User: This is the target, a HIT domain-containing protein from a Thermoplasmata archaeon: MPPGTPSAEPCIFCDIVAHRAPAYLVYEDAEAIAFLDIFPFTRGHLLVVPRHHVPRLTDLAPEEHAPYIRALATICRRAERLSPDYNVTLNQGAAAGQIVFHLHFHVIPRYGEANPFTPSARRRLSEEEARALVAELSPP

And this is the starting design, an 80-residue minibinder: SQYDREFAAMVDSYIEQFKSLKKEMKSGILDQILEVLRQARAAKTKAEKLRKMREFSRLYHKLYLDYPKQLEREKREKQQ

The two are predicted to dock like this:
Amino acid sequence: MPPGTPSAEPCIFCDIVAHRAPAYLVYEDAEAIAFLDIFPFTRGHLLVVPRHHVPRLTDLAPEEHAPYIRALATICRRAERLSPDYNVTLNQGAAAGQIVFHLHFHVIPRYGEANPFTPSARRRLSEEEARALVAELSPP
Amino acid sequence: SQYDREFAAMVDSYIEQFKSLKKEMKSGILDQILEVLRQARAAKTKAEKLRKMREFSRLYHKLYLDYPKQLEREKREKQQ
């Protein structure tokens, strides 16, 4: 939600943070939660979400920056179990491709394929693939 | 205006994304998303564009919540 917007609409990532909605979780701590994107660009596409609901990185309080980046780095290390190469991206604002207005980084493993950032590249995550990924990406 | 051109390009990208997803799954919510995106593309004012994008976001929230149930329905249908 842009600054100056009325009361926030219901937020799916807030619901996931509060465990009110299901998600394929691979990590959580006091600062952040990470789970599989159900419409991934590539296998193992992860979302890294701060528990605090703010729409933009610039809305996150400065003291929350370091803990959030530490969580992101942890998830990047988990993604390295799938591939040594991955994109870390942030879409800030609707024009940049943000659909859910709760701050989140994408961690998108790469496997040598053509450009996965095309509109038609998104696909749905099957339950079978999700279970395999959760097992692979969770702590041993 | 530049805003109008950039907005149209963004909406066209979303339309393509959700059309592609529709090829993989049946969902009335996907049909509603595509209709709202078409309306956003046709909107004349910035206020109406924003209103439609908020509606799109709410529908995406619903799609996300419905997704586990959609997977379970498809699993049962395939077993028949």
């Amino acid at each position: 939600m842009p600054p100056g917007t009325p009361s926030a609409e219901p937020c799916i990532f807030c619901d996931i943070v509060a465990h009110r909605a299901p998600a394929y979780l691979v990590y959580e701590d006091a600062e952040a939660i990470a789970f599989l994107d159900i419409f991934p660009f590539t296998r193992g596409h992860l979302l890294v979400v701060p528990r605090h609901h703010v729409p933009r990185l610039t809305d996150l309080a400065p003291e929350e920056h370091a803990p959030y980046i530490r969580a992101l780095a942890t998830i990047c290390r988990r993604a390295e179990r799938l591939s040594p190469d991955y994109n870390v991206t942030l879409n800030q604002g609707a024009a940049a491709g943000q659909i859910v207005f709760h701050l989140h980084f994408h961690v998108i493993p790469r496997y040598g394929e053509a450009n996965p950032f095309t509109p038609s590249a998104r696909r749905r995550l099957s339950e079978e693939e999700a279970r395999a990924l959760v097992a692979e990406l969770s702590p041993p | 205006s530049q805003y109008d051109r950039e907005f149209a390009a963004m909406v066209d990208s979303y339309i393509e994304q959700f059309k592609s997803l529709k090829k993989e799954m049946k969902s009335g919510i996907l049909d509603q998303i595509l209709e709202v995106l078409r309306q956003a593309r046709a909107a004349k004012t910035k206020a109406e564009k924003l209103r439609k994008m908020r509606e799109f976001s709410r529908l995406y929230h619903k799609l996300y919540l419905d997704y586990p149930k959609q997977l379970e329905r498809e699993k049962r249908e395939k077993q028949q």

Where do they meet?

Advisor: The binder uses its first and third helices. They cover hydrophobic target residues, including Ile12, Ile16, Ile38, Phe39 and Ile99, and reach a positively charged loop carrying Arg122, Arg123 and Arg124. All structures and binding effects here are inferred by computation, not observed in experiments.

User: What does M53F do in the third helix?

Advisor: The variant is predicted to bind more tightly and becomes the current lead. The binder's Met53 has no steady contact, whereas phenylalanine rests against the target's Ala94, Gln98 and Phe101. A rigid ring probably settles on this patch more readily than a flexible chain.

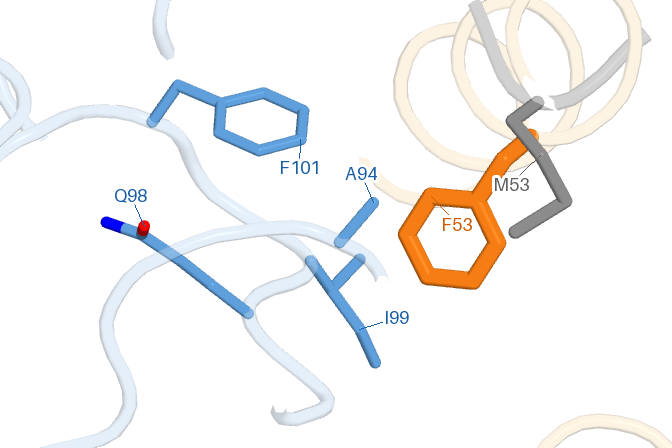
M53F near the target's Ala94, Gln98 and Phe101, with the old side chain gray, the new one orange and target residues blue. Only one of the repeated predictions is pictured each time, with dashes for its possible hydrogen bonds; a bond that most other predictions lack is treated as absent in the text.

User: And S57N, a turn further along?

Advisor: Predicted affinity decreases, so serine stays. The binder's Ser57 lies against the target's Ile99 and hydrogen-bonds to its backbone. Asparagine loses that bond and only grazes Ile99 and Phe101. It is also polar, but may be too long for such a close approach.

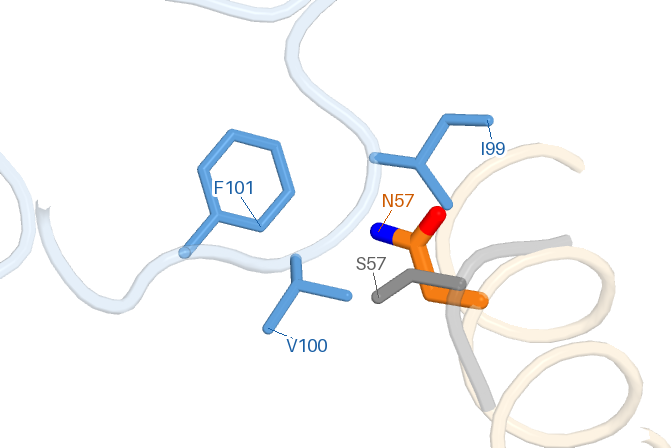
S57N beside the target's Ile99, Val100 and Phe101.

User: What about Y60V, in the same helix?

Advisor: It scores below the current lead. The binder's Tyr60 spans the target's Phe39, Ile99 and Val100, while valine reaches only Ile99. Being hydrophobic seems insufficient here without the size to bridge both loops.

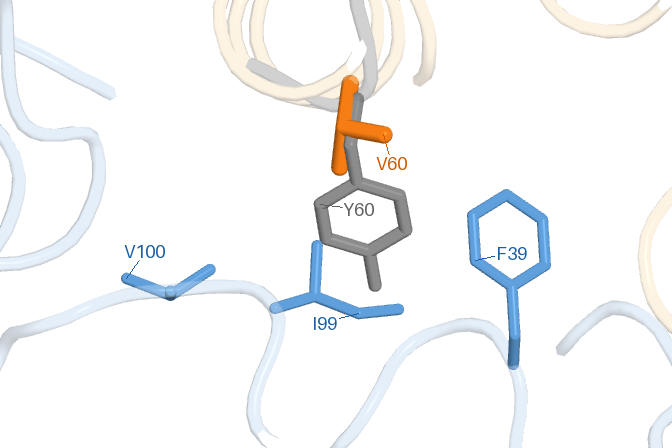
Y60V with the target's Phe39, Ile99 and Val100.

User: How does E24K fare in the first helix?

Advisor: This edit is expected to hurt. The binder's Glu24 forms a salt bridge with the target's Arg123 and a hydrogen bond to the backbone of Arg124. Lysine makes neither and hardly meets the loop, plausibly because the arginines repel its positive charge.

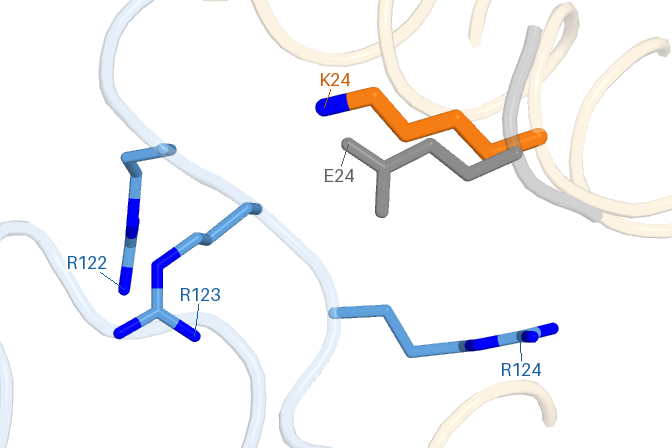
E24K facing the target's Arg122, Arg123 and Arg124.

User: Back in the third helix, what comes of H61D?

Advisor: Predicted affinity is about the same, and histidine is kept. The binder's His61 contacts the target's Pro10, Cys11 and Ile12 and hydrogen-bonds to Asp15. Aspartate touches only Ile12 but bonds to its backbone, which may make up for the losses.

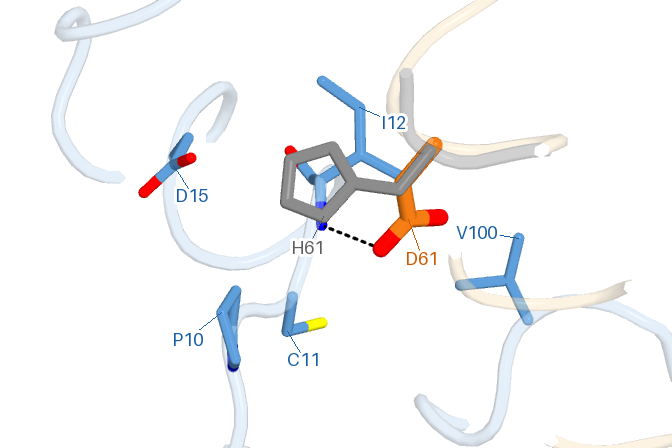
H61D near the target's Pro10, Cys11, Ile12 and Asp15.

User: And E74Y, toward the end of that helix?

Advisor: The modelled interaction gets weaker. The binder's Glu74 forms a salt bridge with the target's Arg124, and tyrosine trades this for packing against the target's Tyr24. The binder's Gln70 picks up a hydrogen bond to Arg124, but that apparently cannot replace the charge pair.

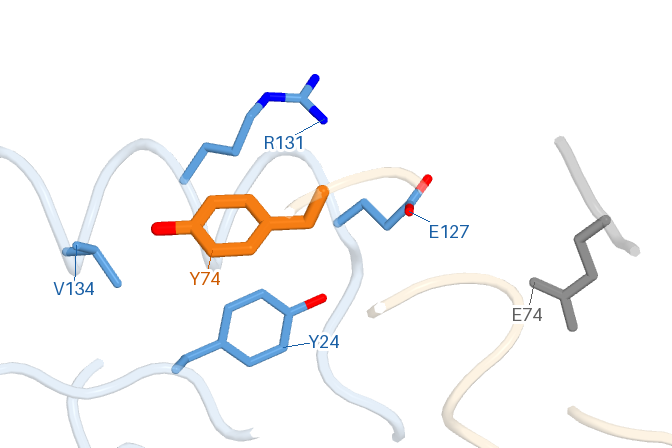
E74Y near the target's Tyr24 and Glu127, with the old binder laid onto the new pose.

User: What happens with Y64W, midway along the third helix?

Advisor: The variant is predicted to bind far more tightly and becomes the current lead. The binder's Tyr64 touches the target's Ile12, Ile16 and Ile38. Tryptophan keeps these and extends to Phe13, Phe35 and Leu47. Its larger double ring likely fills a hydrophobic pocket that tyrosine only partly occupies.

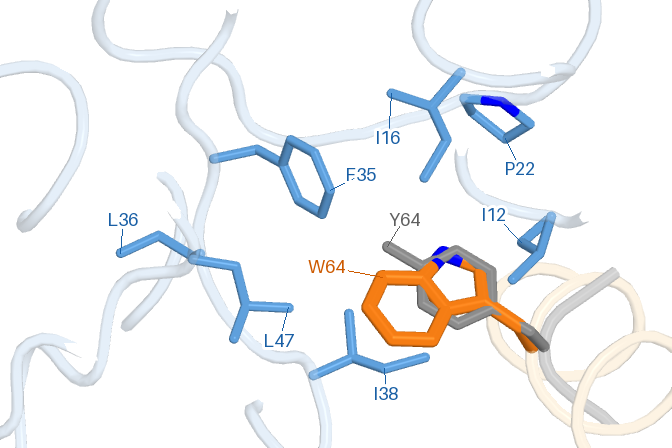
Y64W among the target's Ile12, Ile16, Phe35, Ile38 and Leu47.

User: What about Y67F, a turn later?

Advisor: It scores level with the current lead, so tyrosine remains. Both rings contact the target's Ile38, Arg124 and Leu125. Phenylalanine gives up the hydrogen bond to the backbone of Leu125 and touches the target's Phe39 instead of its Tyr24. The ring seems to matter more than the hydroxyl.

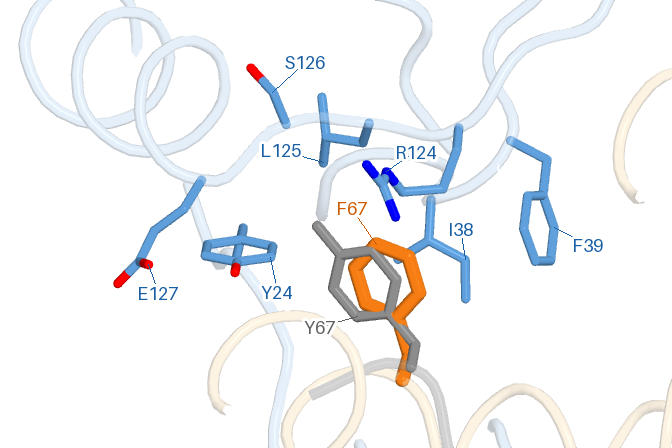
Y67F with the target's Tyr24, Ile38, Phe39, Arg124 and Leu125.

User: Does F56M, earlier in that helix, change anything?

Advisor: The modelled interaction is essentially unchanged, and the edit is not kept. Phenylalanine and methionine both lean on the target's Ile99, suggesting that this nonpolar contact does not need a ring.

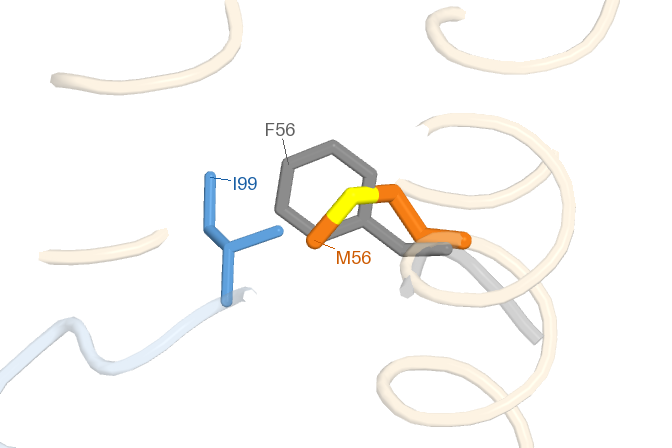
F56M next to the target's Ile99.

User: And F7A, early in the first helix?

Advisor: The variant is predicted to bind more weakly, so phenylalanine stays. The binder's Phe7 covers the target's Ala95, while alanine holds no lasting contact. The binder's Phe53 also loses touch with the target's Gln98 and Phe101. The ring at position 7 may help seat this end of the interface.

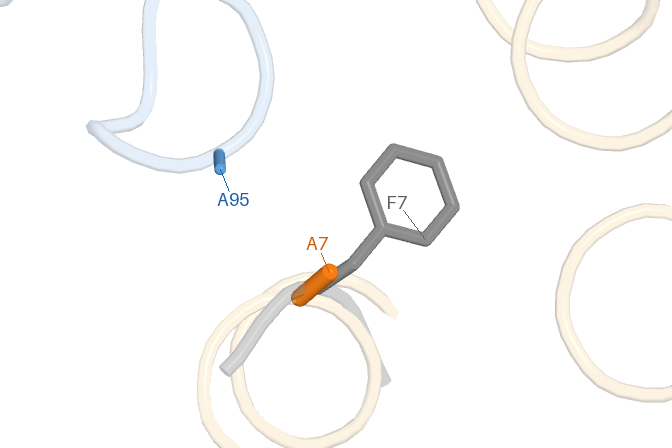
F7A opposite the target's Ala95.

User: What does P68F do in the third helix?

Advisor: Predicted affinity increases, making this the current lead. The binder's Pro68 only brushes the target's Pro22, whereas phenylalanine lies across Pro22, Ala23, Tyr24 and Ile38. The binder's Trp64 also gains a hydrogen bond to the backbone of the target's Pro22, though it loses Phe13 and Leu47. The added packing probably helps, and removing a proline may also steady the helix.

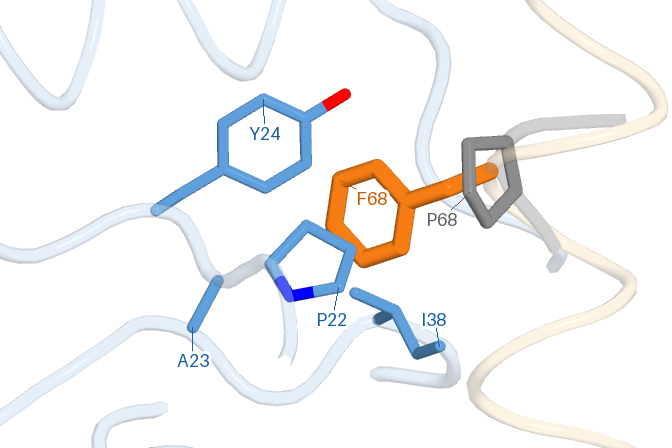
P68F beside the target's Pro22, Ala23, Tyr24 and Ile38.

User: How about L21F, in the first helix?

Advisor: Predicted affinity holds steady, and leucine stays. Both side chains contact the target's Phe39, with the ring touching Arg122 in place of Arg124. The binder's Tyr60 and Tyr67 lose their contacts with that same Phe39, so the extra bulk may merely redistribute the packing.

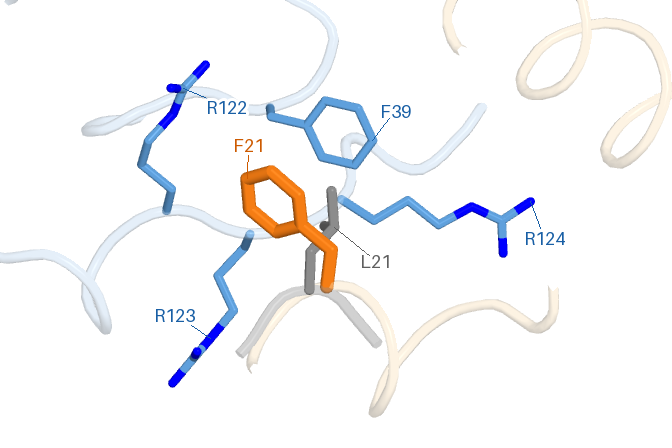
L21F near the target's Phe39, Arg122 and Arg124.

User: Returning to position 24, what does E24Y do?

Advisor: It scores about the same as the current lead and is not adopted. Like glutamate, tyrosine lies against the target's Arg123 and Arg124, but without the salt bridge or backbone hydrogen bond. Those bonds appear dispensable in this design.

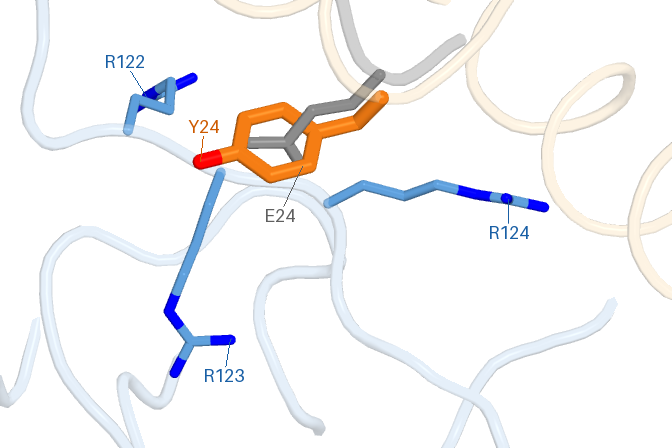
E24Y alongside the target's Arg122, Arg123 and Arg124.

User: And E24D?

Advisor: No real change in binding is predicted, so glutamate stays. The shorter aspartate keeps the packing and backbone hydrogen bond with the target's Arg124 but no longer reaches Arg123. This again suggests that the salt bridge adds little.

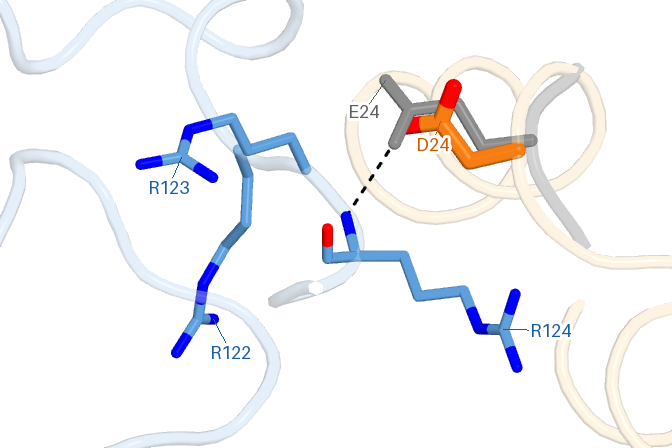
E24D by the target's Arg122, Arg123 and Arg124.

User: What if the first edit is reversed, with F53M?

Advisor: The modelled interaction stays about as strong, and phenylalanine is retained. Methionine now touches the target's Ala94, though it lacks the ring's contacts with Gln98 and Phe101. The earlier benefit evidently depends on context, perhaps mattering less once the binder has Trp64 and Phe68.

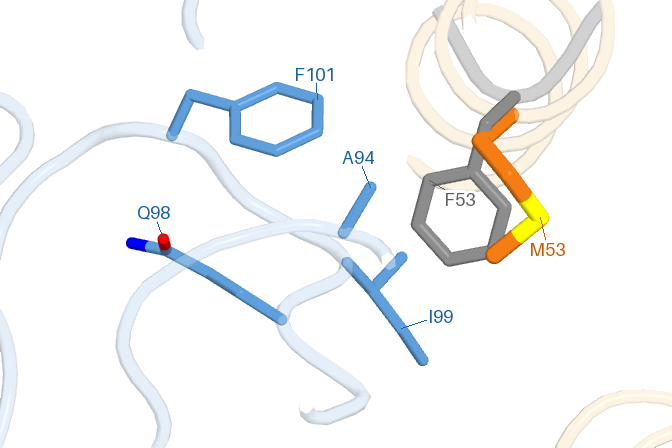
F53M near the target's Ala94, Gln98 and Phe101.

User: What does Y60F do?

Advisor: It is expected neither to help nor to hurt, and tyrosine stays. Phenylalanine preserves the contacts with the target's Phe39, Ile99 and Val100. Taken with the valine result, this points to the ring as the useful part and the hydroxyl as optional.

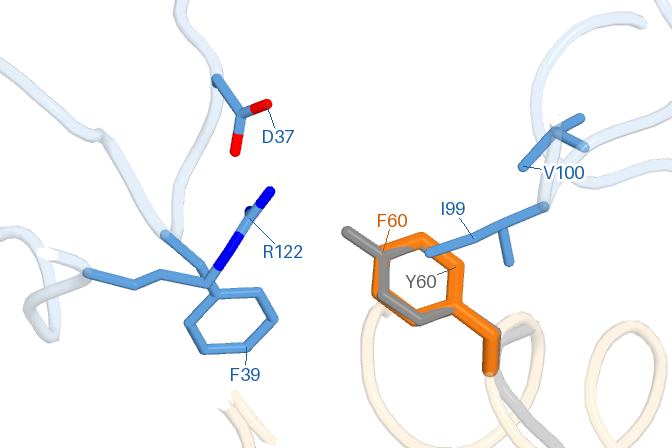
Y60F with the target's Phe39, Ile99 and Val100.

User: How does F56M fare on the current lead?

Advisor: Again predicted affinity hardly moves, and the edit is left out. Either side chain contacts the target's Ile99. The binder's Phe53 shifts from the target's Gln98 and Phe101 to Ile99, at no apparent net cost.

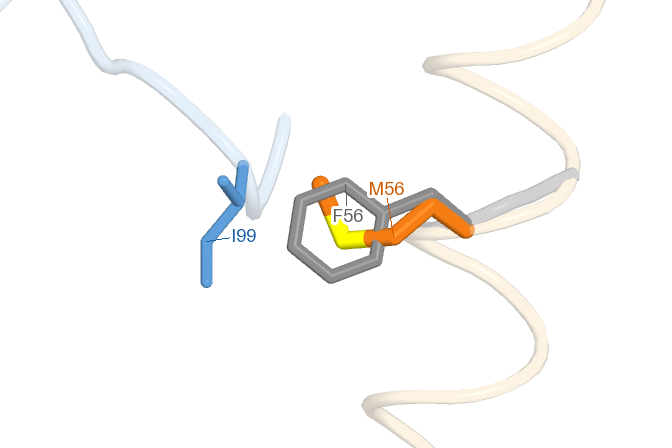
F56M against the target's Ile99.

User: And E24V?

Advisor: It scores on a par with the current lead, so glutamate remains. Valine loses both polar bonds and scarcely reaches the target's Arg124. Of the replacements here, only lysine is predicted to hurt, albeit in an earlier design. That suggests a penalty for positive charge more than a need for negative charge.

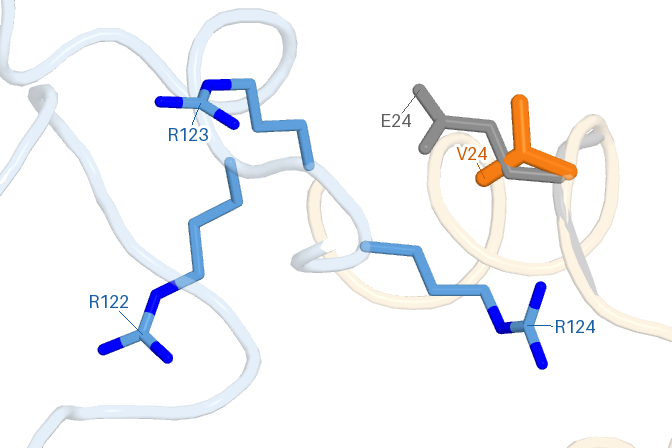
E24V facing the target's Arg122, Arg123 and Arg124.

User: What about L71V, late in the third helix?

Advisor: Predicted binding is much the same, and leucine is kept. Both side chains touch the target's Glu127, so leucine's extra length seems to contribute little.

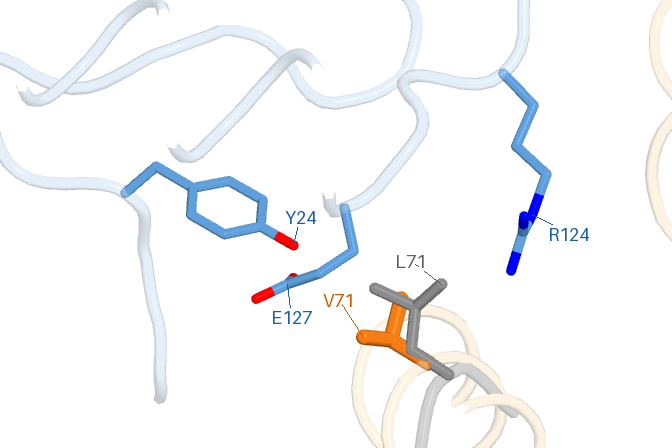
L71V near the target's Tyr24, Arg124 and Glu127.

User: Which design comes out best overall?

Advisor: The one carrying M53F, Y64W and P68F. It is predicted to bind far more tightly than the start, with a confidently modelled interface.

Its sequence is: SQYDREFAAMVDSYIEQFKSLKKEMKSGILDQILEVLRQARAAKTKAEKLRKFREFSRLYHKLWLDYFKQLEREKREKQQ

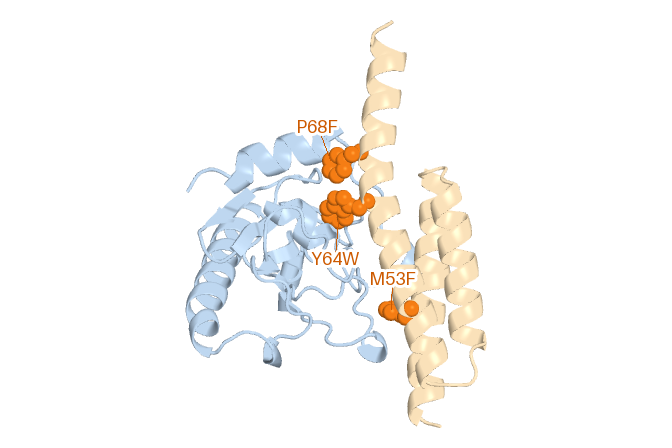
The final complex, with the target pale blue, the binder pale orange and side chains that differ from the start as orange spheres.

User: So what does this target want from a binder?

Advisor: The predictions favor aromatic side chains along the third helix. The largest gain comes from tryptophan at binder position 64, in the pocket lined by the target's Ile12, Ile16, Phe35 and Ile38. They also favor phenylalanine at 68 over the target's Pro22 to Tyr24, and either tyrosine or phenylalanine at 60, bridging its Phe39 and Ile99. In the first helix, phenylalanine at 7 is preferred for covering the target's Ala95. Phenylalanine at 53 is expected to help in the starting design but looks optional later.

Among polar contacts, the predictions favor a small serine at binder position 57, bonded to the backbone of the target's Ile99, and glutamate at 74, paired with its Arg124. Binder positions 21, 56, 61, 67 and 71 tolerate the replacements tried, and 24 accepts acidic or uncharged residues.

The changes to avoid, on these predictions, are shrinking the rings at 7 or 60, putting asparagine at 57, trading away the charge at 74, and placing a positive residue at 24 against the target's arginine loop.